Substitutions in a minibinder against a Sulfurovum DUF306 protein

The surface this binder covers on its target, a DUF306 domain-containing protein from Sulfurovum, runs from a tyrosine-bearing loop across several strands to a hydrophobic helix near the C-terminus. The binder has 72 residues and lies against it mainly through its third helix. All structures and outcomes here are computed, and none comes from an experiment.

Target sequence: MISKKLLFISLTSTLLFGSAGSVSLSSLDGSWILRTMDGHKVSSARAILDFNSKHKKIDGYDGCNRIEGKLNLHTNDMYSSKLKTYRYECLNSTKRFVSARLHQAIGEGFTIQKGKMKDEEGIVLKSKNHTLFFKKLGKSSITDFLK

Starting binder: NSDSDMSEELRKEADELLEEAYKVLQNPSKKKLEKLLKKLEKMQKKVPKRSQKGQKIWVMIIFTKALLREMQ

Structure prediction before any mutation:
Amino acid sequence: MISKKLLFISLTSTLLFGSAGSVSLSSLDGSWILRTMDGHKVSSARAILDFNSKHKKIDGYDGCNRIEGKLNLHTNDMYSSKLKTYRYECLNSTKRFVSARLHQAIGEGFTIQKGKMKDEEGIVLKSKNHTLFFKKLGKSSITDFLK
Amino acid sequence: NSDSDMSEELRKEADELLEEAYKVLQNPSKKKLEKLLKKLEKMQKKVPKRSQKGQKIWVMIIFTKALLREMQ
């Protein structure tokens, strides 16, 4: 009996230190660069999201246009935003592909979880129709962007 | 709205700042990044949000902030 309680306490302690699925909005604060969308490598679109939890805002660049919106919180840790677009001509097909799907994903509602792609830590934004992986914007991604 | 909606003086000023930003971001320091950020934020208020230069300035602001966060 004591050994079973110790095993359950040990398993409970392990679960307490295990990875969490969803993330808090405040932990998303800052900038994130899109790496993959629905299994496609789309880093060349150079799409960026910037979260501000204090003001419940999402800003960004969708590959074609500056975007911004208010973050709405729904049940089950779901977020959405009706993004406002500052129109700019967009001739690149990959950028148009990313722009359209990013707007759909954010508008239809999404969850965010920690995730990993090829040993790169990041976040997974998942909506009904789309799965997007973002990496935190940092020196290496900025260097790659500037090349 | 496009970059052609800006005065030639403003376009030149924005282009010079974007060139400065590129150089600073290639070889950053905390002091240079703090100075660059102030310049970029002032320029952002002057340029149309819908312009290509306005979008590029926004990106440079985001990059500058990201590097400053890493240096804290």

Each trial alters the baseline, meaning the best design so far, and is compared with it. Target residues are marked as such, and all others belong to the binder.

Lys49 rests on target Tyr86, Gln52 hydrogen-bonds to target Tyr88, and Ala66 touches target Leu137. How do Lys49Leu, Gln52Phe and Ala66Leu affect binding? Predicted binding is greatly impaired, and the baseline stays. The variant cannot be placed reliably on the target, so no contacts are available to explain the loss.

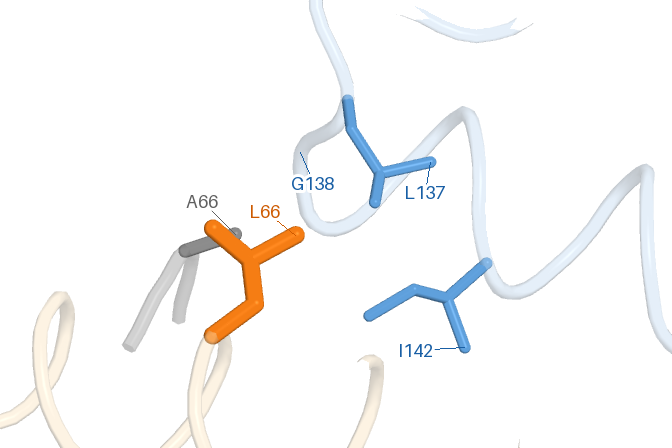
Ala66Leu beside target Leu137, Gly138 and Ile142, with the old side chain gray, the new one orange and target residues blue. These views use one predicted model apiece and draw its polar contacts as dashes; some don't hold up in repeat predictions, and the text doesn't count them.

In helix 3, Phe63 meets target Ile48, Leu137, Ile142 and Phe145, while Leu67 and Glu70 contact target Lys139. Would Phe63Trp, Leu67Tyr and Glu70Asp keep, gain or lose binding? They are expected to keep it about level, and are not adopted. Trp63 trades target Ile48 and Leu137 for Arg46, while Tyr67 and Asp70 preserve the old contacts. This patch seems to tolerate some larger aromatic rings.

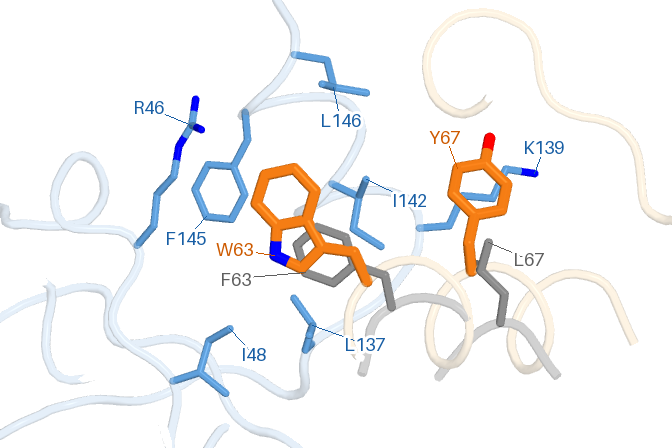
Phe63Trp and Leu67Tyr near target Arg46, Lys139, Ile142 and Phe145.

Loop residue Arg50 leans on target Tyr86, Arg69 grazes target Gly30 and Ser31, and Glu70 contacts target Gly138 and Lys139. Are Arg50Gly, Arg69His and Glu70Gln a gain, a loss or a wash? A predicted wash, so the baseline stands. The Gly50 backbone hydrogen-bonds to target Tyr88, and His69 finds no lasting partner. Gln70 keeps the hydrogen bond to the target Lys139 backbone, which apparently needs no charge.

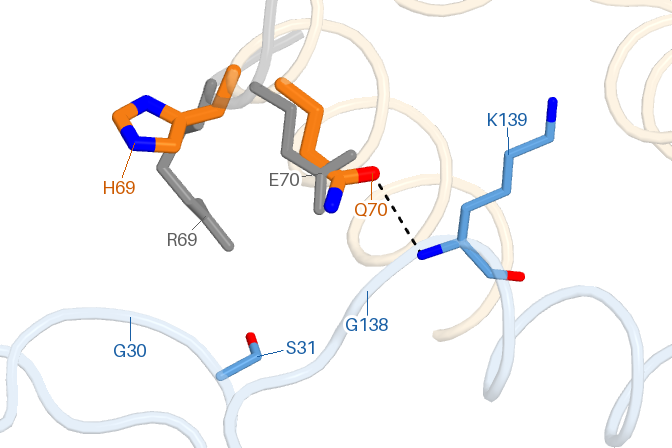
Glu70Gln and Arg69His with target Gly30, Ser31, Gly138 and Lys139.

In helix 1, Tyr22 touches target Leu146 and hydrogen-bonds to its backbone. Is it true that Tyr22His would favor binding? True, by prediction, and His22 enters the baseline. It still touches target Leu146, without the bond. Gln55 and Trp58 gain hydrogen bonds to the target backbone at Tyr86 and Gly60, so the smaller ring may let helix 3 settle better.

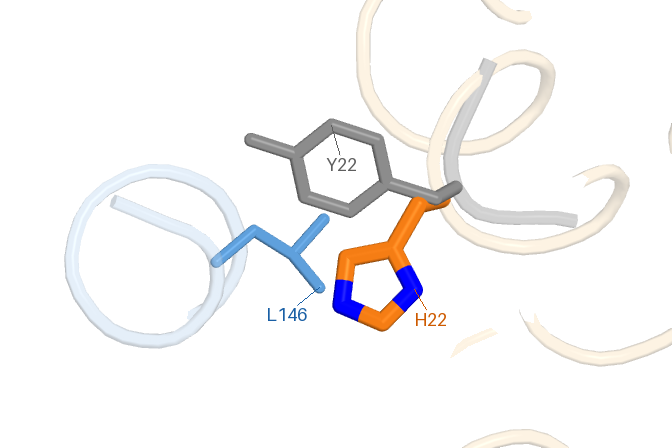
Tyr22His beside target Leu146.

Ile62, midway along helix 3, lies on target Gly60. What does Ile62Met do to binding? It sharply impairs predicted binding and is dropped. Met62 adds target Ile48, but Leu25 leaves target Leu146 and Trp58 leaves target Asp59. The longer side chain may nudge the binder out of position.

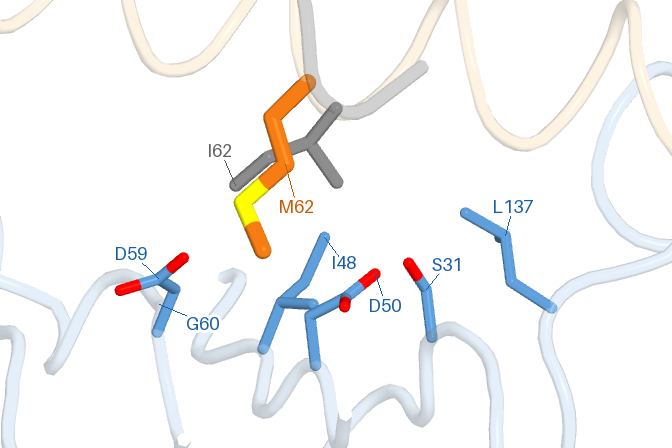
Ile62Met among target Ile48, Asp59 and Gly60.

Lys49 touches target Tyr86, Phe63 fills the hydrophobic patch around target Ile142, and Arg69 now forms a salt bridge with target Asp50. Should binding hold with Lys49Leu, Phe63Ile and Arg69Gln? It is expected to fall steeply, and the baseline stays. The binder shifts, taking Leu49 to target Leu146, Ile63 to target Arg46 and Tyr61, and Gln69 to target Leu137. This displacement probably underlies the loss, though no single substitution can be blamed.

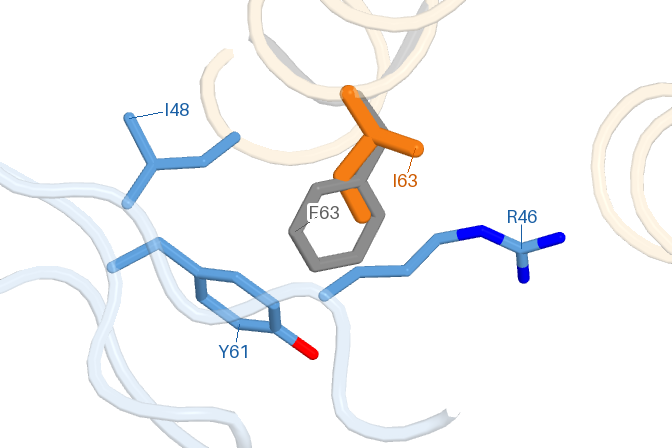
Phe63Ile near target Arg46, Ile48 and Tyr61, with the old binder overlaid on the new pose.

Met60 in helix 3 touches target Leu146. Is Met60Ile a gain, a loss or a wash? A computed loss, so methionine remains. Ile60 meets target Phe145 instead, while Trp58 packs less against target Gly60 and Phe63 leaves target Ile48. Branching near the backbone may disturb how the helix sits.

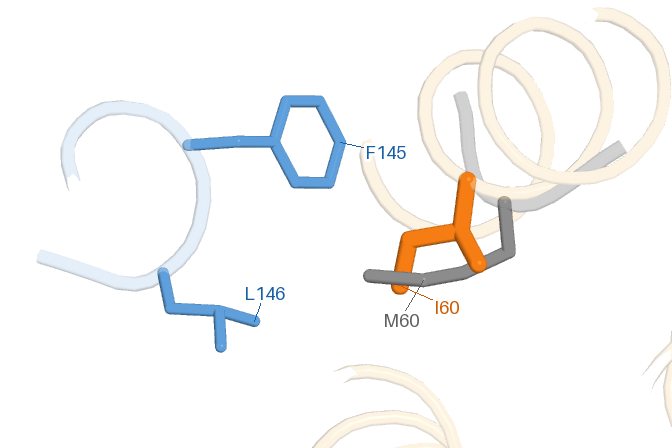
Met60Ile with target Phe145 and Leu146.

His22 and Leu25 share target Leu146, and Leu67 lies against target Lys139 and Ile142. True or false: would His22Trp, Leu25Phe and Leu67Tyr favor binding? False; they are predicted to disfavor it strongly and are discarded. Trp22 only brushes target Leu146, Phe25 adds target Ile142, and Tyr67 keeps the same partners. Val59 loses target Tyr61, suggesting that added bulk on helix 1 may unsettle helix 3.

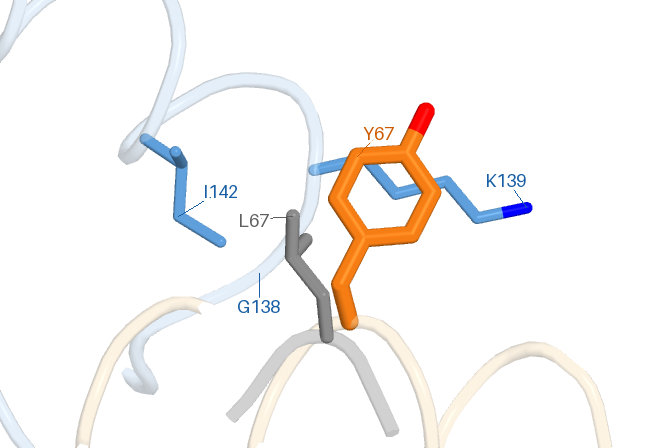
Leu67Tyr beside target Gly138, Lys139 and Ile142.

Ser51, in the loop before helix 3, skims target Tyr88. What is the outcome of Ser51Glu? Modelled binding is impaired, and serine stays. Glu51 has no stable partner and Arg50 leaves target Tyr86, although Lys49 gains a salt bridge to target Glu68. The new charge may rearrange the loop.

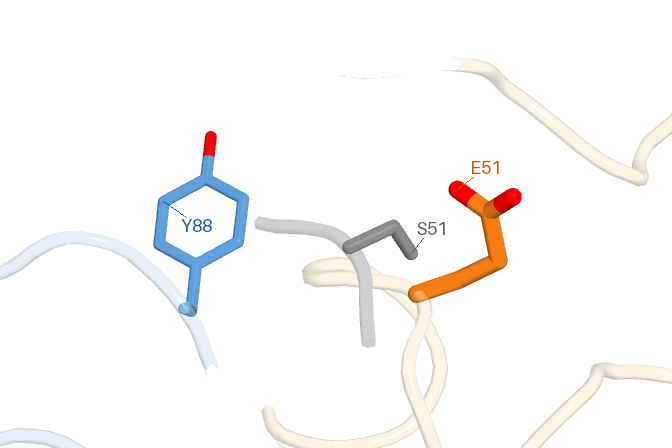
Ser51Glu near target Tyr88.

Asp3 and Ser51 lightly touch target Tyr88, while Arg69 pairs with target Asp50. Are Asp3Phe, Ser51Asp and Arg69His likely to keep, gain or lose binding? They are expected to lose some, and are set aside. None of the new residues holds a target contact, and Ile62 leaves target Gly60. An acid at position 51 may again contribute, as may the lost salt bridge.

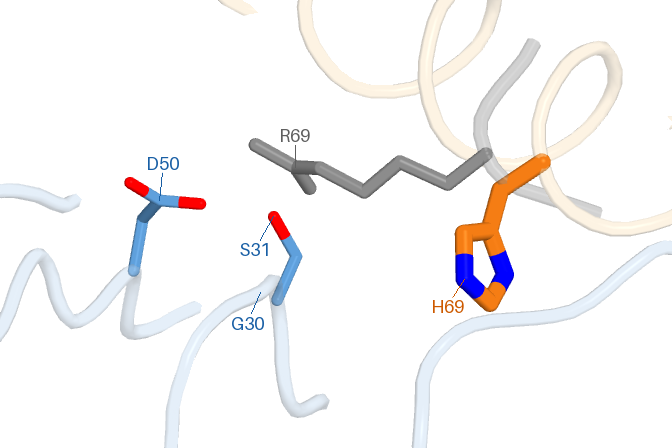
Arg69His with target Gly30, Ser31 and Asp50.

Ser2 near the N-terminus grazes target Tyr88, and Gln44 in helix 2 hardly reaches target Arg66. Do Ser2Gly and Gln44Asp bring a gain, a loss or a wash? A predicted gain, and both join the baseline. Asp44 forms a salt bridge with target Arg66. Gly2 has no lasting contact, but Asn1 and Asp3 now engage target Tyr88. Charge pairing and a more flexible terminus could each help.

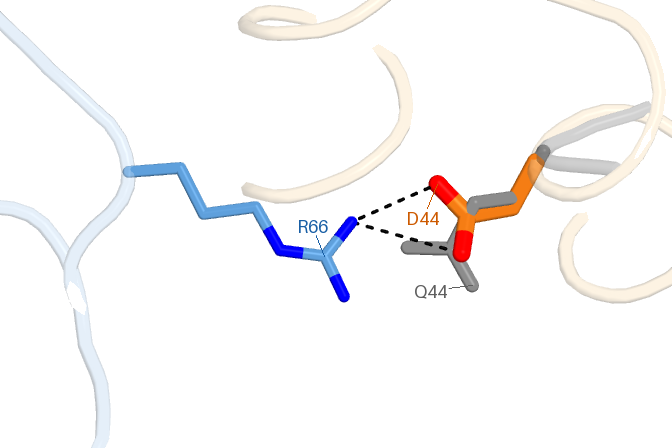
Gln44Asp beside target Arg66.

Ile62 now rests on target Ile48 and Gly60. Is it true that Ile62Tyr would favor binding? False; modelled binding weakens, and the baseline stands. Tyr62 adds hydrogen bonds to target Asp59 and the backbone of target Gly60, yet Asn1 and Asp3 release target Tyr88. As with methionine, a longer side chain may win local contacts at the expense of distant ones.

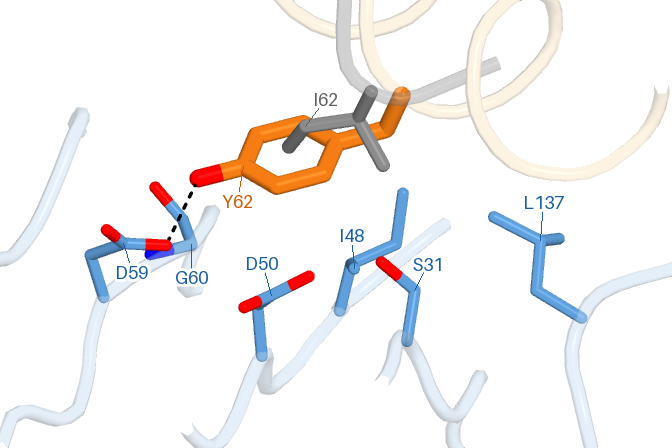
Ile62Tyr among target Ile48, Asp50, Asp59 and Gly60.

Arg50 contacts target Tyr86 and Arg87, Ile62 covers target Ile48 and Gly60, and Phe63 meets target Leu137, Ile142 and Phe145. How does binding respond to Arg50Asn, Ile62His and Phe63Leu? Predicted binding improves, and all three are carried forward. Asn50 retains target Tyr86, His62 turns to target Ser31 and Asp50, and Leu63 keeps the same hydrophobic partners. Gly54 gains a backbone hydrogen bond to target Arg66. Compact, polar histidine may suit its new polar neighbors, but its share of the gain is unknown.

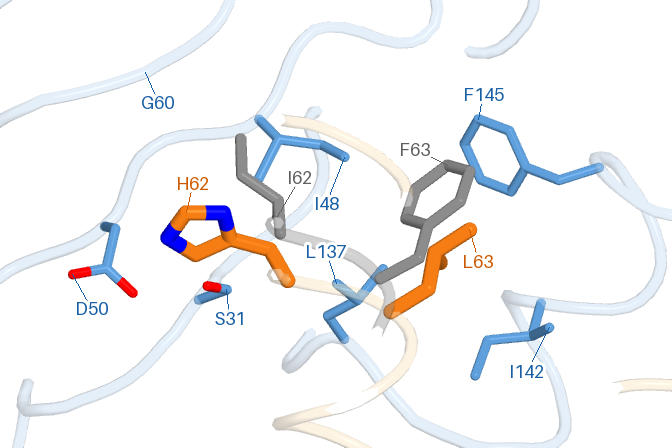
Phe63Leu and Ile62His with target Ser31, Asp50, Leu137, Ile142 and Phe145.

Gln26 in helix 1 brushes target Leu146, Leu63 occupies the hydrophobic patch, and Arg69 lies near the like charge of target Lys136. Would Gln26Lys, Leu63Phe and Arg69Glu keep, gain or lose binding? They are expected to keep it much the same, so the baseline stays. Lys26 rests on target Leu146, Phe63 adds target Ile48, and Glu69 forms a salt bridge with target Lys136. These contacts do not explain the absence of a gain.

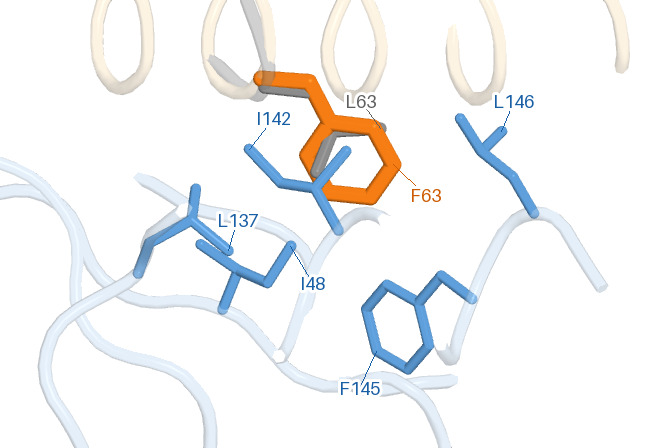
Leu63Phe among target Ile48, Leu137, Ile142 and Phe145.

Asp5, in the N-terminal loop, has no regular target partner. Is Asp5Glu a gain, a loss or a wash? A computed wash, and aspartate remains. Glu5 also stays free, which probably explains the tolerance, although Gln52 leaves target Tyr88 and Val59 leaves target Tyr61.

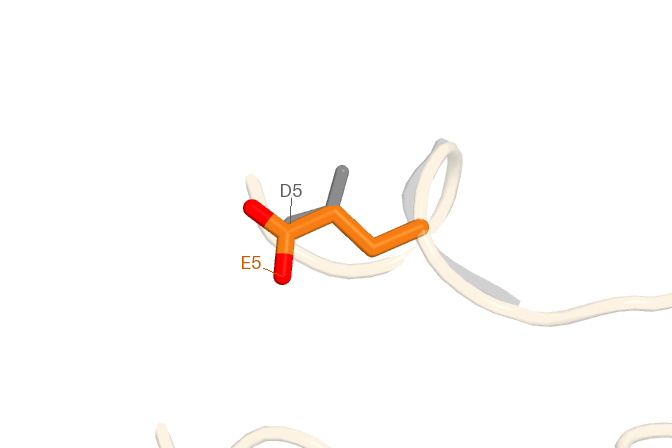
Asp5Glu, with no target residue near enough to draw.

Leu63 sits against target Leu137, Ile142 and Phe145, and Arg69 is near target Lys136. True or false: would Leu63Lys and Arg69Asp favor binding? False; they are predicted to disfavor it heavily and are dropped. No dependable bound arrangement emerges. Burying lysine's charge among hydrophobic residues is the likelier cause, since an earlier variant tolerates an acid at position 69.

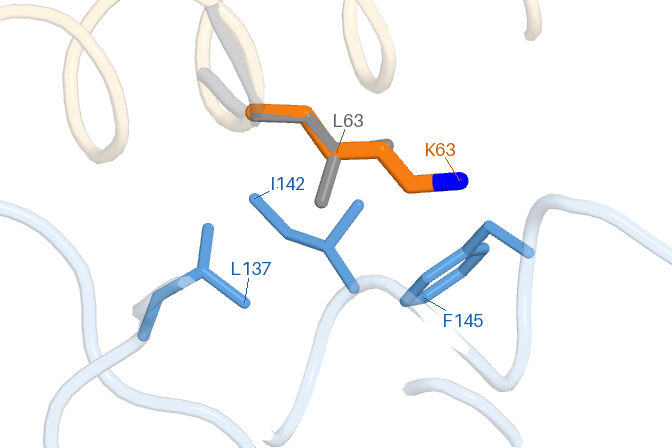
Leu63Lys overlaid on the earlier design's pose, with target Leu137, Ile142 and Phe145.

Asp3 hydrogen-bonds to target Tyr88, Lys49 pairs with target Glu68, and Trp58 spans target Ile48, Asp59, Gly60, Tyr61 and Arg66. What follows from Asp3Glu, Lys49Glu and Trp58Phe? Predicted binding is severely impaired, and the baseline holds. Glu3 disengages, Glu49 loses the salt bridge, and Phe58 retains only target Gly60 and Arg66. Phenylalanine lacks the ring NH that lets tryptophan hydrogen-bond to target Asp59, but any of these losses could matter.

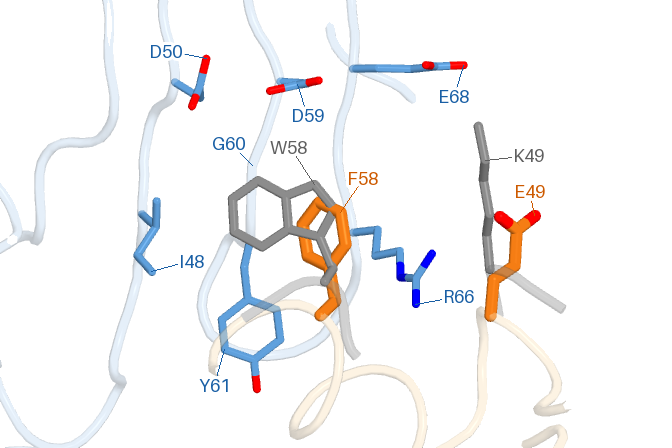
Trp58Phe and Lys49Glu with target Asp59, Gly60, Tyr61, Arg66 and Glu68.

The best design overall carries Ser2Gly, Tyr22His, Gln44Asp, Arg50Asn, Ile62His and Phe63Leu. It is predicted to bind far better than the start, with a confidently modelled interface.

Final binder: NGDSDMSEELRKEADELLEEAHKVLQNPSKKKLEKLLKKLEKMDKKVPKNSQKGQKIWVMIHLTKALLREMQ

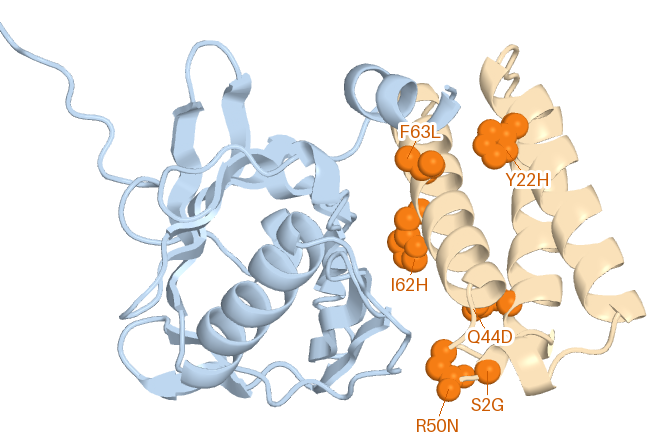
The whole final complex, with the target pale blue, the binder pale orange and the substituted side chains as orange spheres.

Against this target, the predictions favor an interface carried by helix 3: tryptophan at position 58 across the target's strands, a compact residue such as histidine or isoleucine at 62, and leucine or phenylalanine at 63 against target Leu137, Ile142 and Phe145. Around that core, the favored design sets His22 and Leu25 on target Leu146, Asp44 opposite target Arg66, Lys49 opposite target Glu68, and Asp3 on target Tyr88.

The predictions argue against methionine or tyrosine at binder position 62, isoleucine at 60 and glutamate at 51. Less certainly, because these changes come in groups, they also disfavor a charge at 63, bulky rings at 22 and 25, and replacing Lys49 or Trp58.